Researcher: This site on the Hyphomonadaceae excisionase mixes acidic side chains and exposed leucines on a helix with polar loops nearby, so an antibody must match charge, cover hydrophobic surface and satisfy hydrogen bonds all at once.

The target is: MNTMTNNSQSTDSKLRPAFATIKDWVTISGISRSKTYELLNIGDLKAVRVGGRTLIDVEAGLDWLGQQPQWNGKS

The starting Fv is: VH: EVQLQQSGAELVKPGASVKLSCTASGFLFFNNHIHWVKQRPEQGLEWIGRISRKFDFIKYDPKFQGKATITADTSSNTAYLQLSSLTSEDTAVYYCARLGADTYWGQGTTLTVSS VL: DIVLTQSQKFMSTSVGDRVSVTCKASQNIGNRLAWYQQKPGQSPKALIYSASNRHSGVPDRFTGSGSGTDFTLTISNVQSEDLAEYFCQQSESTLLTFGGGTKLEIK

Backbone model:
């Protein structure tokens, strides 16, 4: 278990996989496993299949998250 | 009320550097991707890049690699665009924006590079 | 890069008319296309997201349609205040790109 430190605010990125397993994507994004598959099915998230594994394109997924409606914002 | 307030117009000489600012009110930069866009009258809109502080990553269009540096200060809710080695091609209006389902544009900053 | 082509650079119309601004993507972008309006001397204003969803406060005479590679912004019952430039923008790629714009003039 990695504890996030307050000193990790540099513009240098933490190491993060370019493609993530579903489990790791859930940890990175906070989106549940079932919701992740729903988003894959409708094309909102991108992934590749290697053998029997689904690997999420992390950069694309995070950009998609940044486009979603704000919780407290009103347009 | 949500606003993106940008710094004022700049007149600079070729070869110099400039740092433009964009301050958000009504939402937190930390939770948002902030984009920078260049506009020249005959060239339209060109995406420069975006910054995400929550996910700690920055992306640039390759055309602006080495020209543009995007930073942000979460404590002041302000993003910055630094442009280096200025030439006449950098004369433009520069916008900061939050894009997507909830979109807000700053008012733009005019940069003029002139000898 | 995903190239967005707005083939008509200038359009001229009259109040009350119906006009369509087109945008063609160089590859399939699903519904990940936005439309913006920019009036002279102003910053862009969002009209449409996800190809067909109007942003809050946008009149219902503005309609977005299309998916994949071919997209249209339709303005029905054109008003004098619709004098502006209209841009499409895609977000399918993490490298965002804009269309070249279409300037709409009102007679």
């Amino acid at each position: 278990m990695n504890t996030m430190t307050n000193n990790s605010q540099s513009t240098d990125s933490k190491l993060r996989p370019a493609f993530a397993t579903i489990k790791d994507w859930v940890t990175i994004s906070g989106i549940s496993r079932s919701k992740t598959y729903e988003l894959l099915n409708i094309g909102d998230l991108k992934a590749v299949r290697v053998g029997g594994r689904t690997l999420i394109d992390v950069e694309a997924g995070l950009d998609w998250l940044g486009q979603q409606p704000q919780w407290n914002g009103k347009s | 009320e949500v606003q993106l307030q940008q710094s004022g117009a700049e007149l600079v000489k070729p070869g110099a550097s400039v740092k433009l600012s964009c301050t958000a009110s009504g939402f937190l930069f930390f939770n948002n991707h902030i984009h920078w866009v260049k506009q020249r009258p005959e060239q339209g809109l060109e995406w420069i890049g975006r910054i995400s502080r929550k996910f700690d990553f920055i992306k640039y269009d390759p055309k602006f690699q080495g020209k543009a540096t995007i930073t942000a200060d979460t404590s002041s809710n302000t993003a910055y665009l630094q442009l280096s080695s200025l030439t006449s091609e950098d004369t433009a209006v520069y916008y900061c924006a939050r894009l997507g389902a909830d979109t807000y544009w700053g008012q733009g900053t005019t940069l003029t590079v002139s000898s | 890069d995903i190239v967005l082509t707005q083939s008509q650079k200038f359009m001229s119309t009259s109040v009350g008319d119906r006009v369509s601004v087109t945008c063609k993507a160089s590859q399939n972008i699903g519904n990940r296309l936005a439309w913006y309006q920019q009036k002279p001397g102003q910053s862009p204003k969002a009209l449409i997201y996800s190809a067909s969803n109007r942003h809050s406060g946008v009149p219902d005479r503005f309609t977005g349609s299309g998916s994949g590679t071919d997209f249209t912004l339709t303005i029905s019952n054109v008003q004098s205040e619709d004098l502006a430039e209209y841009f499409c923008q895609q977000s399918e790629s993490t490298l965002l790109t804009f269309g070249g714009g279409t300037k709409l003039e009102i007679k």

Modeller: All structures and changes in binding here are computed, with none measured experimentally. H: and L: mark the binder's heavy and light chains, target residues have no prefix, and numbering is sequential along each chain.

Initially, H:R50 and H:K59 meet the helix's acids, H:F55 and H:F57 cover L62, and CDR-H3 follows G66 through Q70. L:R32 pairs with D44, and L:E92 with K46.

Researcher: What does H:F57->L + L:S91->L do?

Modeller: It gives a predicted gain and becomes the best design so far. In CDR-H2, leucine keeps the ring's contact with L62. In CDR-L3, L:L91 trades a hydrogen bond to Q67 for packing against it. The pose shifts, and H:H33 gains a hydrogen bond to D63. The fit may be closer, but neither edit can be credited alone.

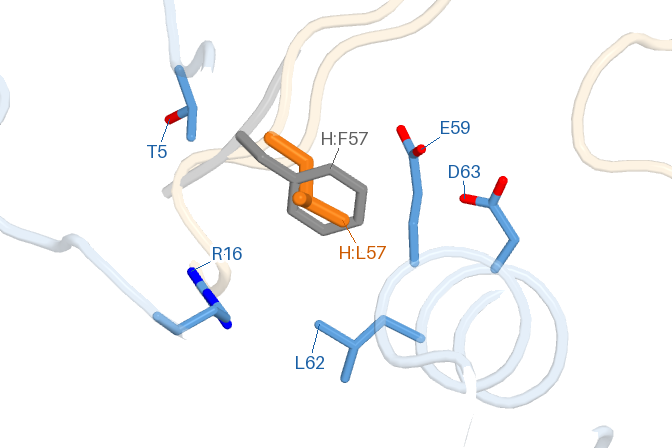
H:F57->L near R16, E59 and L62, with the old side chain gray, the new one orange and target residues blue. Only one of the repeated predictions is pictured each time, with dashes for its possible hydrogen bonds; the text goes by what most predictions agree on, which may be fewer bonds.

Researcher: And H:H33->L + H:G100->T?

Modeller: That is a large predicted loss. H:H33, in CDR-H1, hydrogen-bonds to D63 and the L62 backbone, which leucine's side chain cannot do. Threonine also adds bulk where H:G100 of CDR-H3 grazes Q67. No reliable pose emerges, so both explanations are inferences.

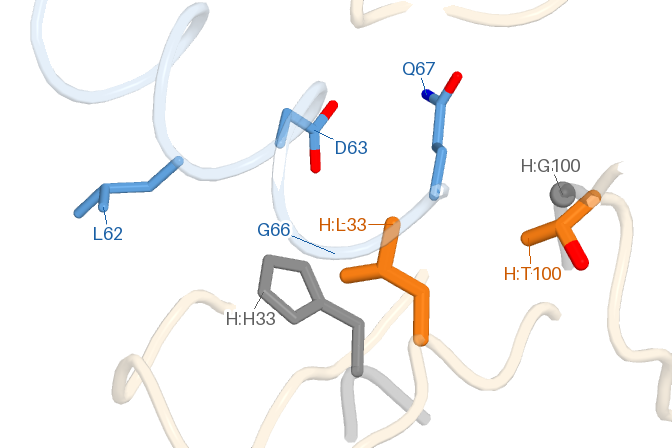
H:H33->L + H:G100->T with L62, D63, G66 and Q67.

Researcher: What about H:H33->N + H:D56->L + L:T94->Y?

Modeller: It comes out far behind in the prediction, with no dependable placement. Asparagine may not reproduce histidine's bonds, tyrosine may crowd the spot where L:T94 meets E59, A60 and D63, and H:D56->L removes an acid beside K14.

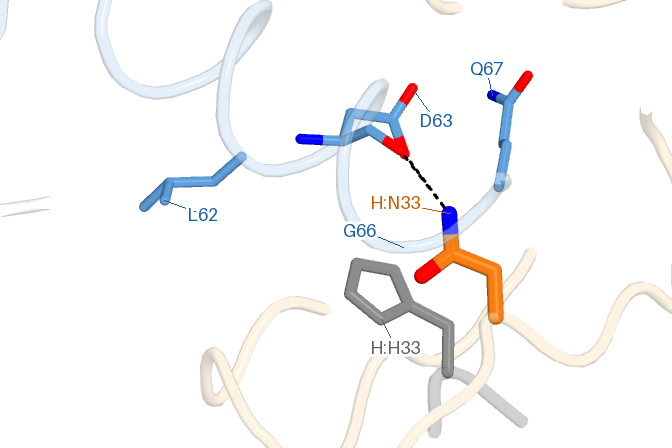
H:H33->N with L62, D63, G66 and Q67.

Researcher: How does L:G30->N + L:N31->R fare?

Modeller: It is predicted to be harmless but no help, and is not kept. Neither CDR-L1 position has a steady contact beforehand. Afterwards L:N30 just brushes G43 and L:R31 still has no partner, although L:R32 adds a bond to the D44 backbone.

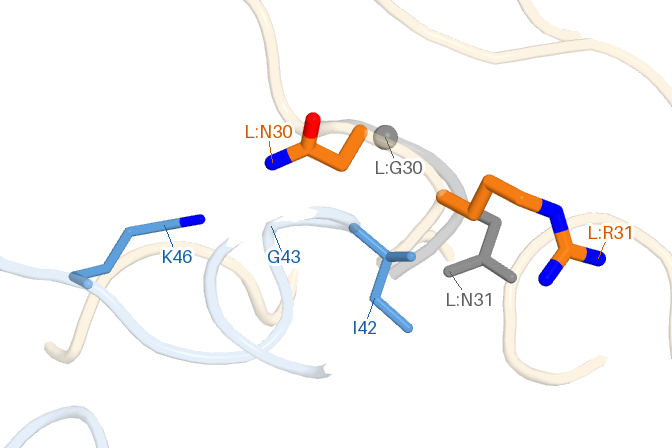
L:G30->N + L:N31->R with I42, G43 and K46.

Researcher: Within CDR-H2, what of H:I51->V + H:F55->L + H:D56->S?

Modeller: A predicted loss. H:L55 keeps the backbone bond to R16 and rests against R16 and L62, but gives up L65, suggesting that the ring's reach matters. H:S56 leaves K14 and only skims S10, while neither residue at H:51 has a steady contact. The pose moves, and L:E92 loses its packing against K46.

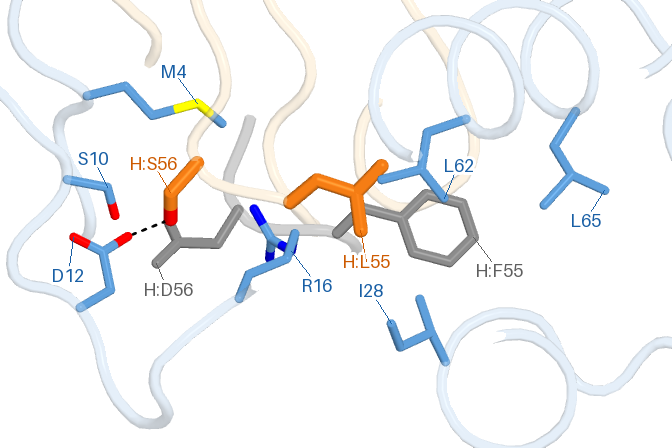
H:F55->L + H:D56->S with S10, R16, L62 and L65.

Researcher: And H:F27->T + H:F55->L?

Modeller: This variant comes out behind in the prediction. In CDR-H1, H:T27 turns a glancing contact with Q70 into a hydrogen bond, but H:L55 covers neither L62 nor L65. The H:H33 bond to L62 and L:E92 packing against K46 also go. The new bond apparently cannot repay those losses.

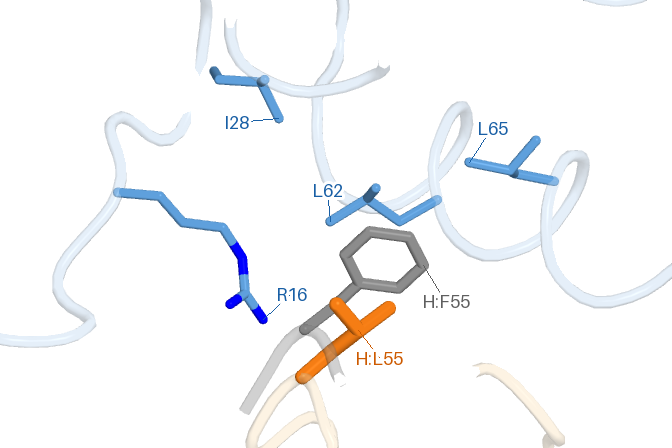
H:F55->L with R16, I28, L62 and L65.

Researcher: What happens with H:N32->F + H:F55->T + H:G100->T?

Modeller: It is predicted to be very harmful. The pose is uncertain, but phenylalanine lacks the polar group that H:N32 offers Q70, and H:T55 is probably too small to span both leucines. H:G100->T appears in a second large loss, though never alone.

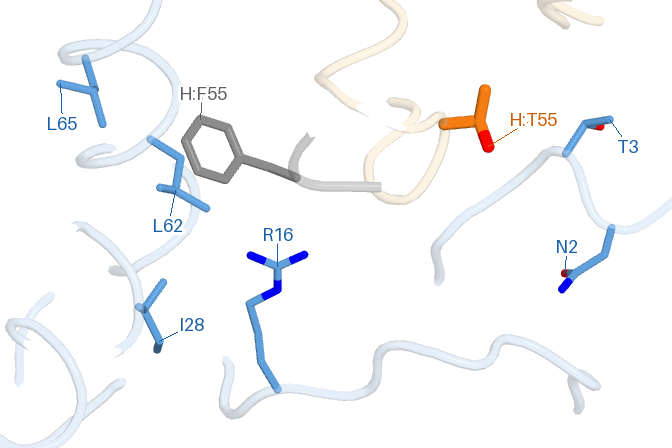
H:F55->T laid onto the earlier design's pose, with R16, I28, L62 and L65.

Researcher: How about H:F27->L + H:K59->D?

Modeller: The predicted loss is large. H:L27 settles against Q70, but in CDR-H2 the salt bridge from H:K59 to E59 gives way to two neighbouring negative charges. The pose shifts, separating H:R50 from E59 and H:L57 from L62, and breaking the H:H33 bond to D63. Repulsion is the likely cause, and added light-chain contacts with D44 and Q67 do not compensate.

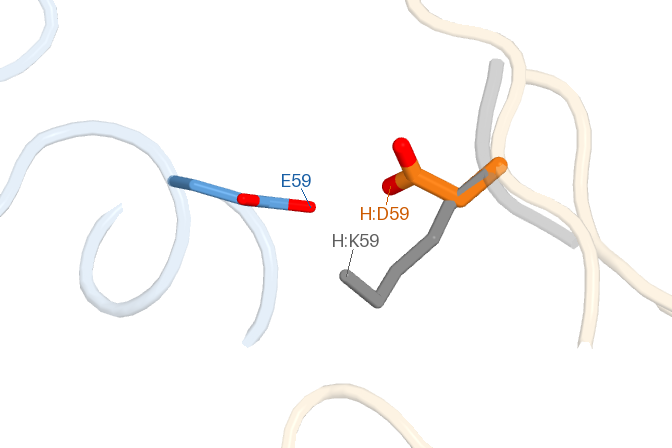
H:K59->D with E59.

Researcher: What does H:F55->W + H:L57->I give?

Modeller: A predicted loss. Tryptophan retains the ring's contacts and adds a bond to the I28 backbone, while isoleucine touches R16 as well as L62. Elsewhere, though, H:H33 loses its hold on D63 and L:E92 its packing against K46. Accommodating the new shapes may disturb more valuable contacts.

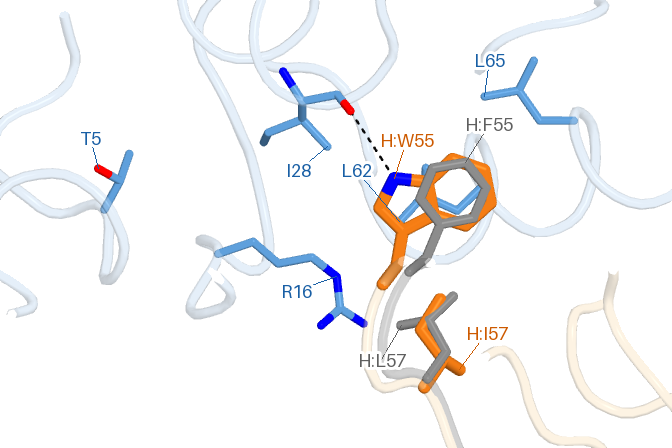
H:F55->W + H:L57->I with R16, I28, L62 and L65.

Researcher: And H:R50->Y + L:E92->D?

Modeller: The pair is predicted to be harmful. H:R50 in CDR-H2 forms salt bridges with both E59 and D63, whereas neutral tyrosine only packs and hydrogen-bonds with D63. In CDR-L3, the shorter acid keeps the K46 salt bridge without the packing. Losing the positive charge seems the likelier cost.

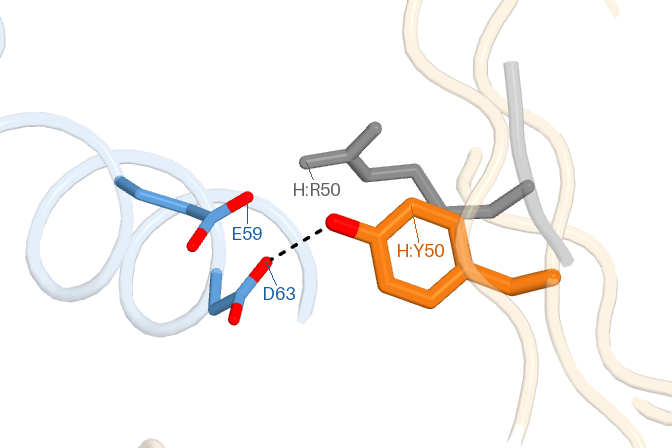
H:R50->Y with E59 and D63.

Researcher: What about H:F55->R + L:E92->M?

Modeller: It falls behind in the prediction. Arginine, a poor chemical match for the leucine patch, makes no lasting contact. Methionine lies against K46 but cannot pair with its charge. L:R32 also exchanges its D44 salt bridge for contacts with W64 and Q67.

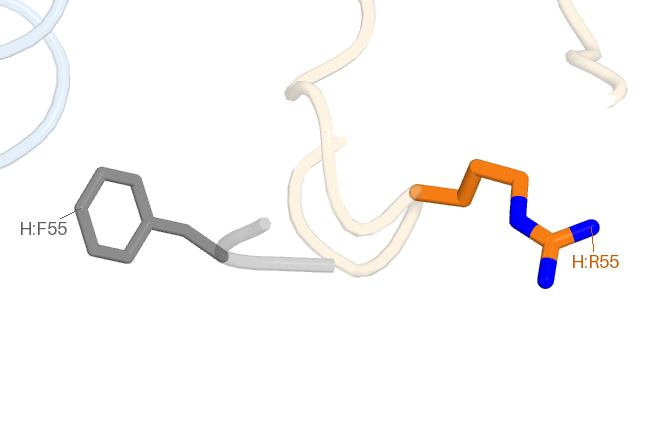
H:F55->R, with the old binder laid onto the new pose and no target residue near enough to draw.

Researcher: How does H:D102->T + L:G30->N + L:R32->K do?

Modeller: It comes out ahead in the prediction, and all three edits join the best design so far. In CDR-H3, threonine keeps the bond to the Q70 backbone and adds packing, while H:Y104 gains a bond to Q70. L:K32 preserves the D44 salt bridge without arginine's close approach to the positive K46. Either change could help. L:N30 only brushes G43 and was part of a neutral variant earlier, so it probably matters less.

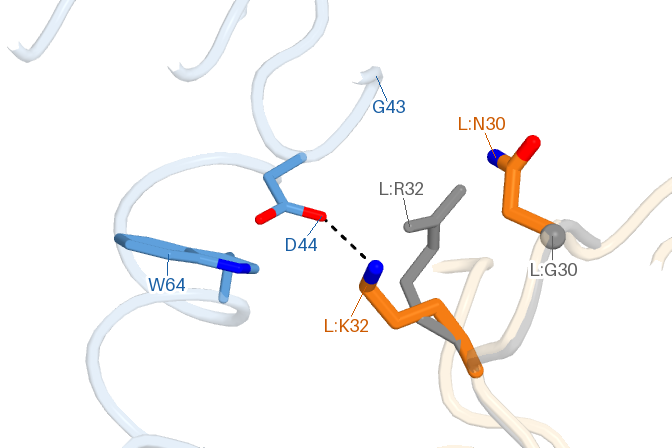
L:R32->K + L:G30->N with G43, D44 and W64.

Researcher: From there, H:K59->Y + H:Y104->T?

Modeller: A large predicted loss, without a trustworthy pose. Threonine probably cannot reach Q70 as H:Y104 does. H:K59 hardly touches E59 by now, but its charge may still suit the acidic surroundings, or a ring may not fit.

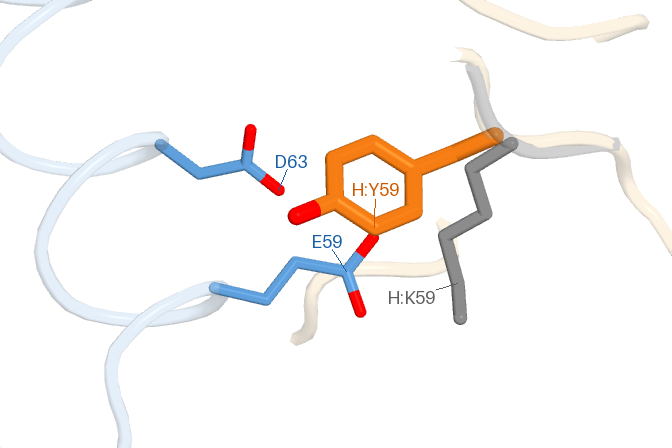
H:K59->Y laid onto the earlier design's pose, with E59 and D63.

Researcher: And H:L57->P + H:R98->E?

Modeller: That is predicted to be very harmful, and the binder's placement is unresolved. H:R98 in CDR-H3 donates hydrogen bonds to the G66 and Q68 backbone, which glutamate's side chain cannot do. Proline may also distort CDR-H2 where H:L57 meets L62.

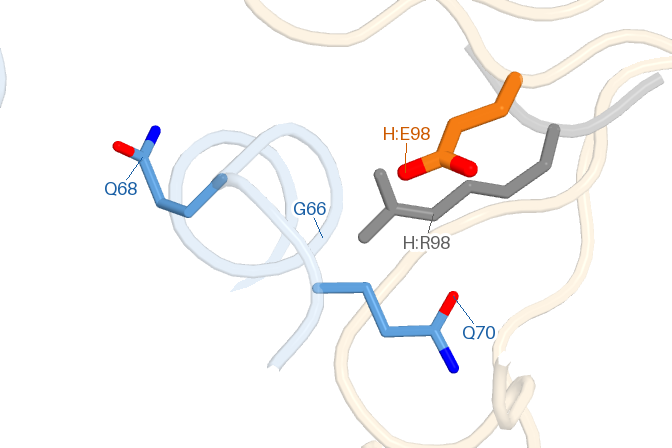
H:R98->E with G66, Q68 and Q70.

Researcher: What of H:Y104->N + L:E92->D?

Modeller: It is predicted to be helpful, and both edits are carried forward. H:N104 lets go of Q70, and L:D92 keeps the K46 salt bridge while shedding the packing. The pose shifts: H:N32 releases Q70, H:R98 moves from the G66 and Q68 backbone to N72, and H:F27 and H:L28 settle against N72 and K74 respectively. The edited residues' own contacts do not explain the gain, but this rearrangement may. Since L:E92->D is tolerated here, H:R50->Y looks more responsible for the earlier loss.

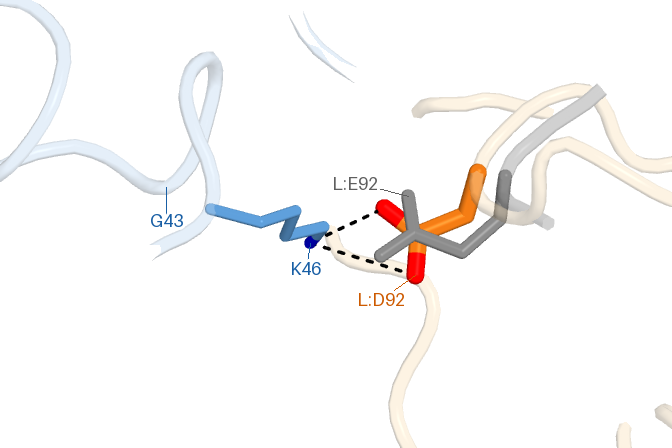
L:E92->D with G43 and K46.

Researcher: What does H:G26->W + H:A101->R do?

Modeller: It lands far behind in the prediction. H:W26 loses glycine's faint contacts with N72, K74 and S75, while H:R101 keeps alanine's backbone bond to Q67 and packing against Q68 and P69. Both H:F27 and H:R98 lose N72, so bulk in CDR-H1 may displace that target loop, though the arginine could contribute.

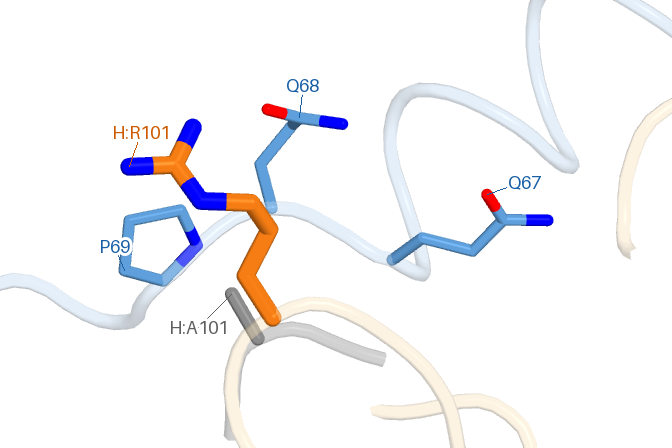
H:A101->R with Q67, Q68 and P69.

Researcher: Which design is best overall?

Modeller: The one carrying H:F57->L + H:D102->T + H:Y104->N + L:G30->N + L:R32->K + L:S91->L + L:E92->D. It shows a large predicted gain over the start, with a confidently modelled interface.

Its sequence is: VH: EVQLQQSGAELVKPGASVKLSCTASGFLFFNNHIHWVKQRPEQGLEWIGRISRKFDLIKYDPKFQGKATITADTSSNTAYLQLSSLTSEDTAVYYCARLGATTNWGQGTTLTVSS VL: DIVLTQSQKFMSTSVGDRVSVTCKASQNINNKLAWYQQKPGQSPKALIYSASNRHSGVPDRFTGSGSGTDFTLTISNVQSEDLAEYFCQQLDSTLLTFGGGTKLEIK

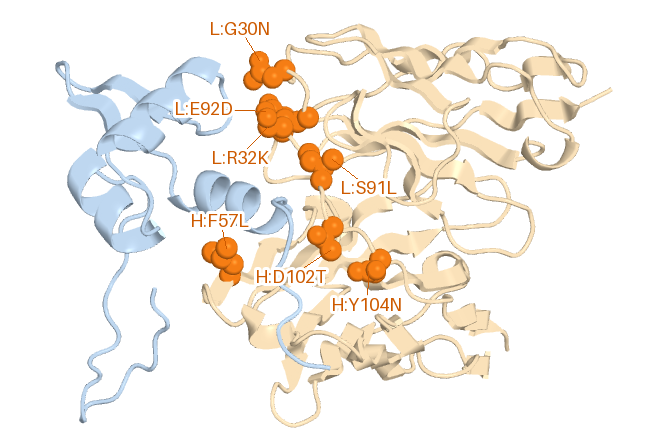
The whole final complex, with the target pale blue, the binder pale orange and side chains that differ from the start as orange spheres.

Researcher: So what does this target want from a binder?

Modeller: The edits come in groups, so preferences at single positions are inferred. At the acidic helix, the predictions favor a positive H:R50 between E59 and D63, histidine at H:33 for its hydrogen bonds, and lysine retained at H:59. Over L62 they favor phenylalanine at H:55 beside leucine at H:57, with a compact L:T94 against E59 and A60.

From Q67 to Q70, they favor the modest packing side chains and backbone bonds of L:L91, H:A101 and H:T102. Beyond that, H:R98 supplies a hydrogen bond to N72, and hydrophobic H:F27 and H:L28 lie along N72 and K74. The light chain matches charges, with lysine at L:32 for D44 and an acid at L:92 for K46.

They disfavor variants that put acids at H:59 or H:98, replace H:H33, H:R50 or H:F55, or add bulk at H:G26, H:G100 or H:A101. An extra local contact is no assurance of a predicted gain when established contacts elsewhere give way.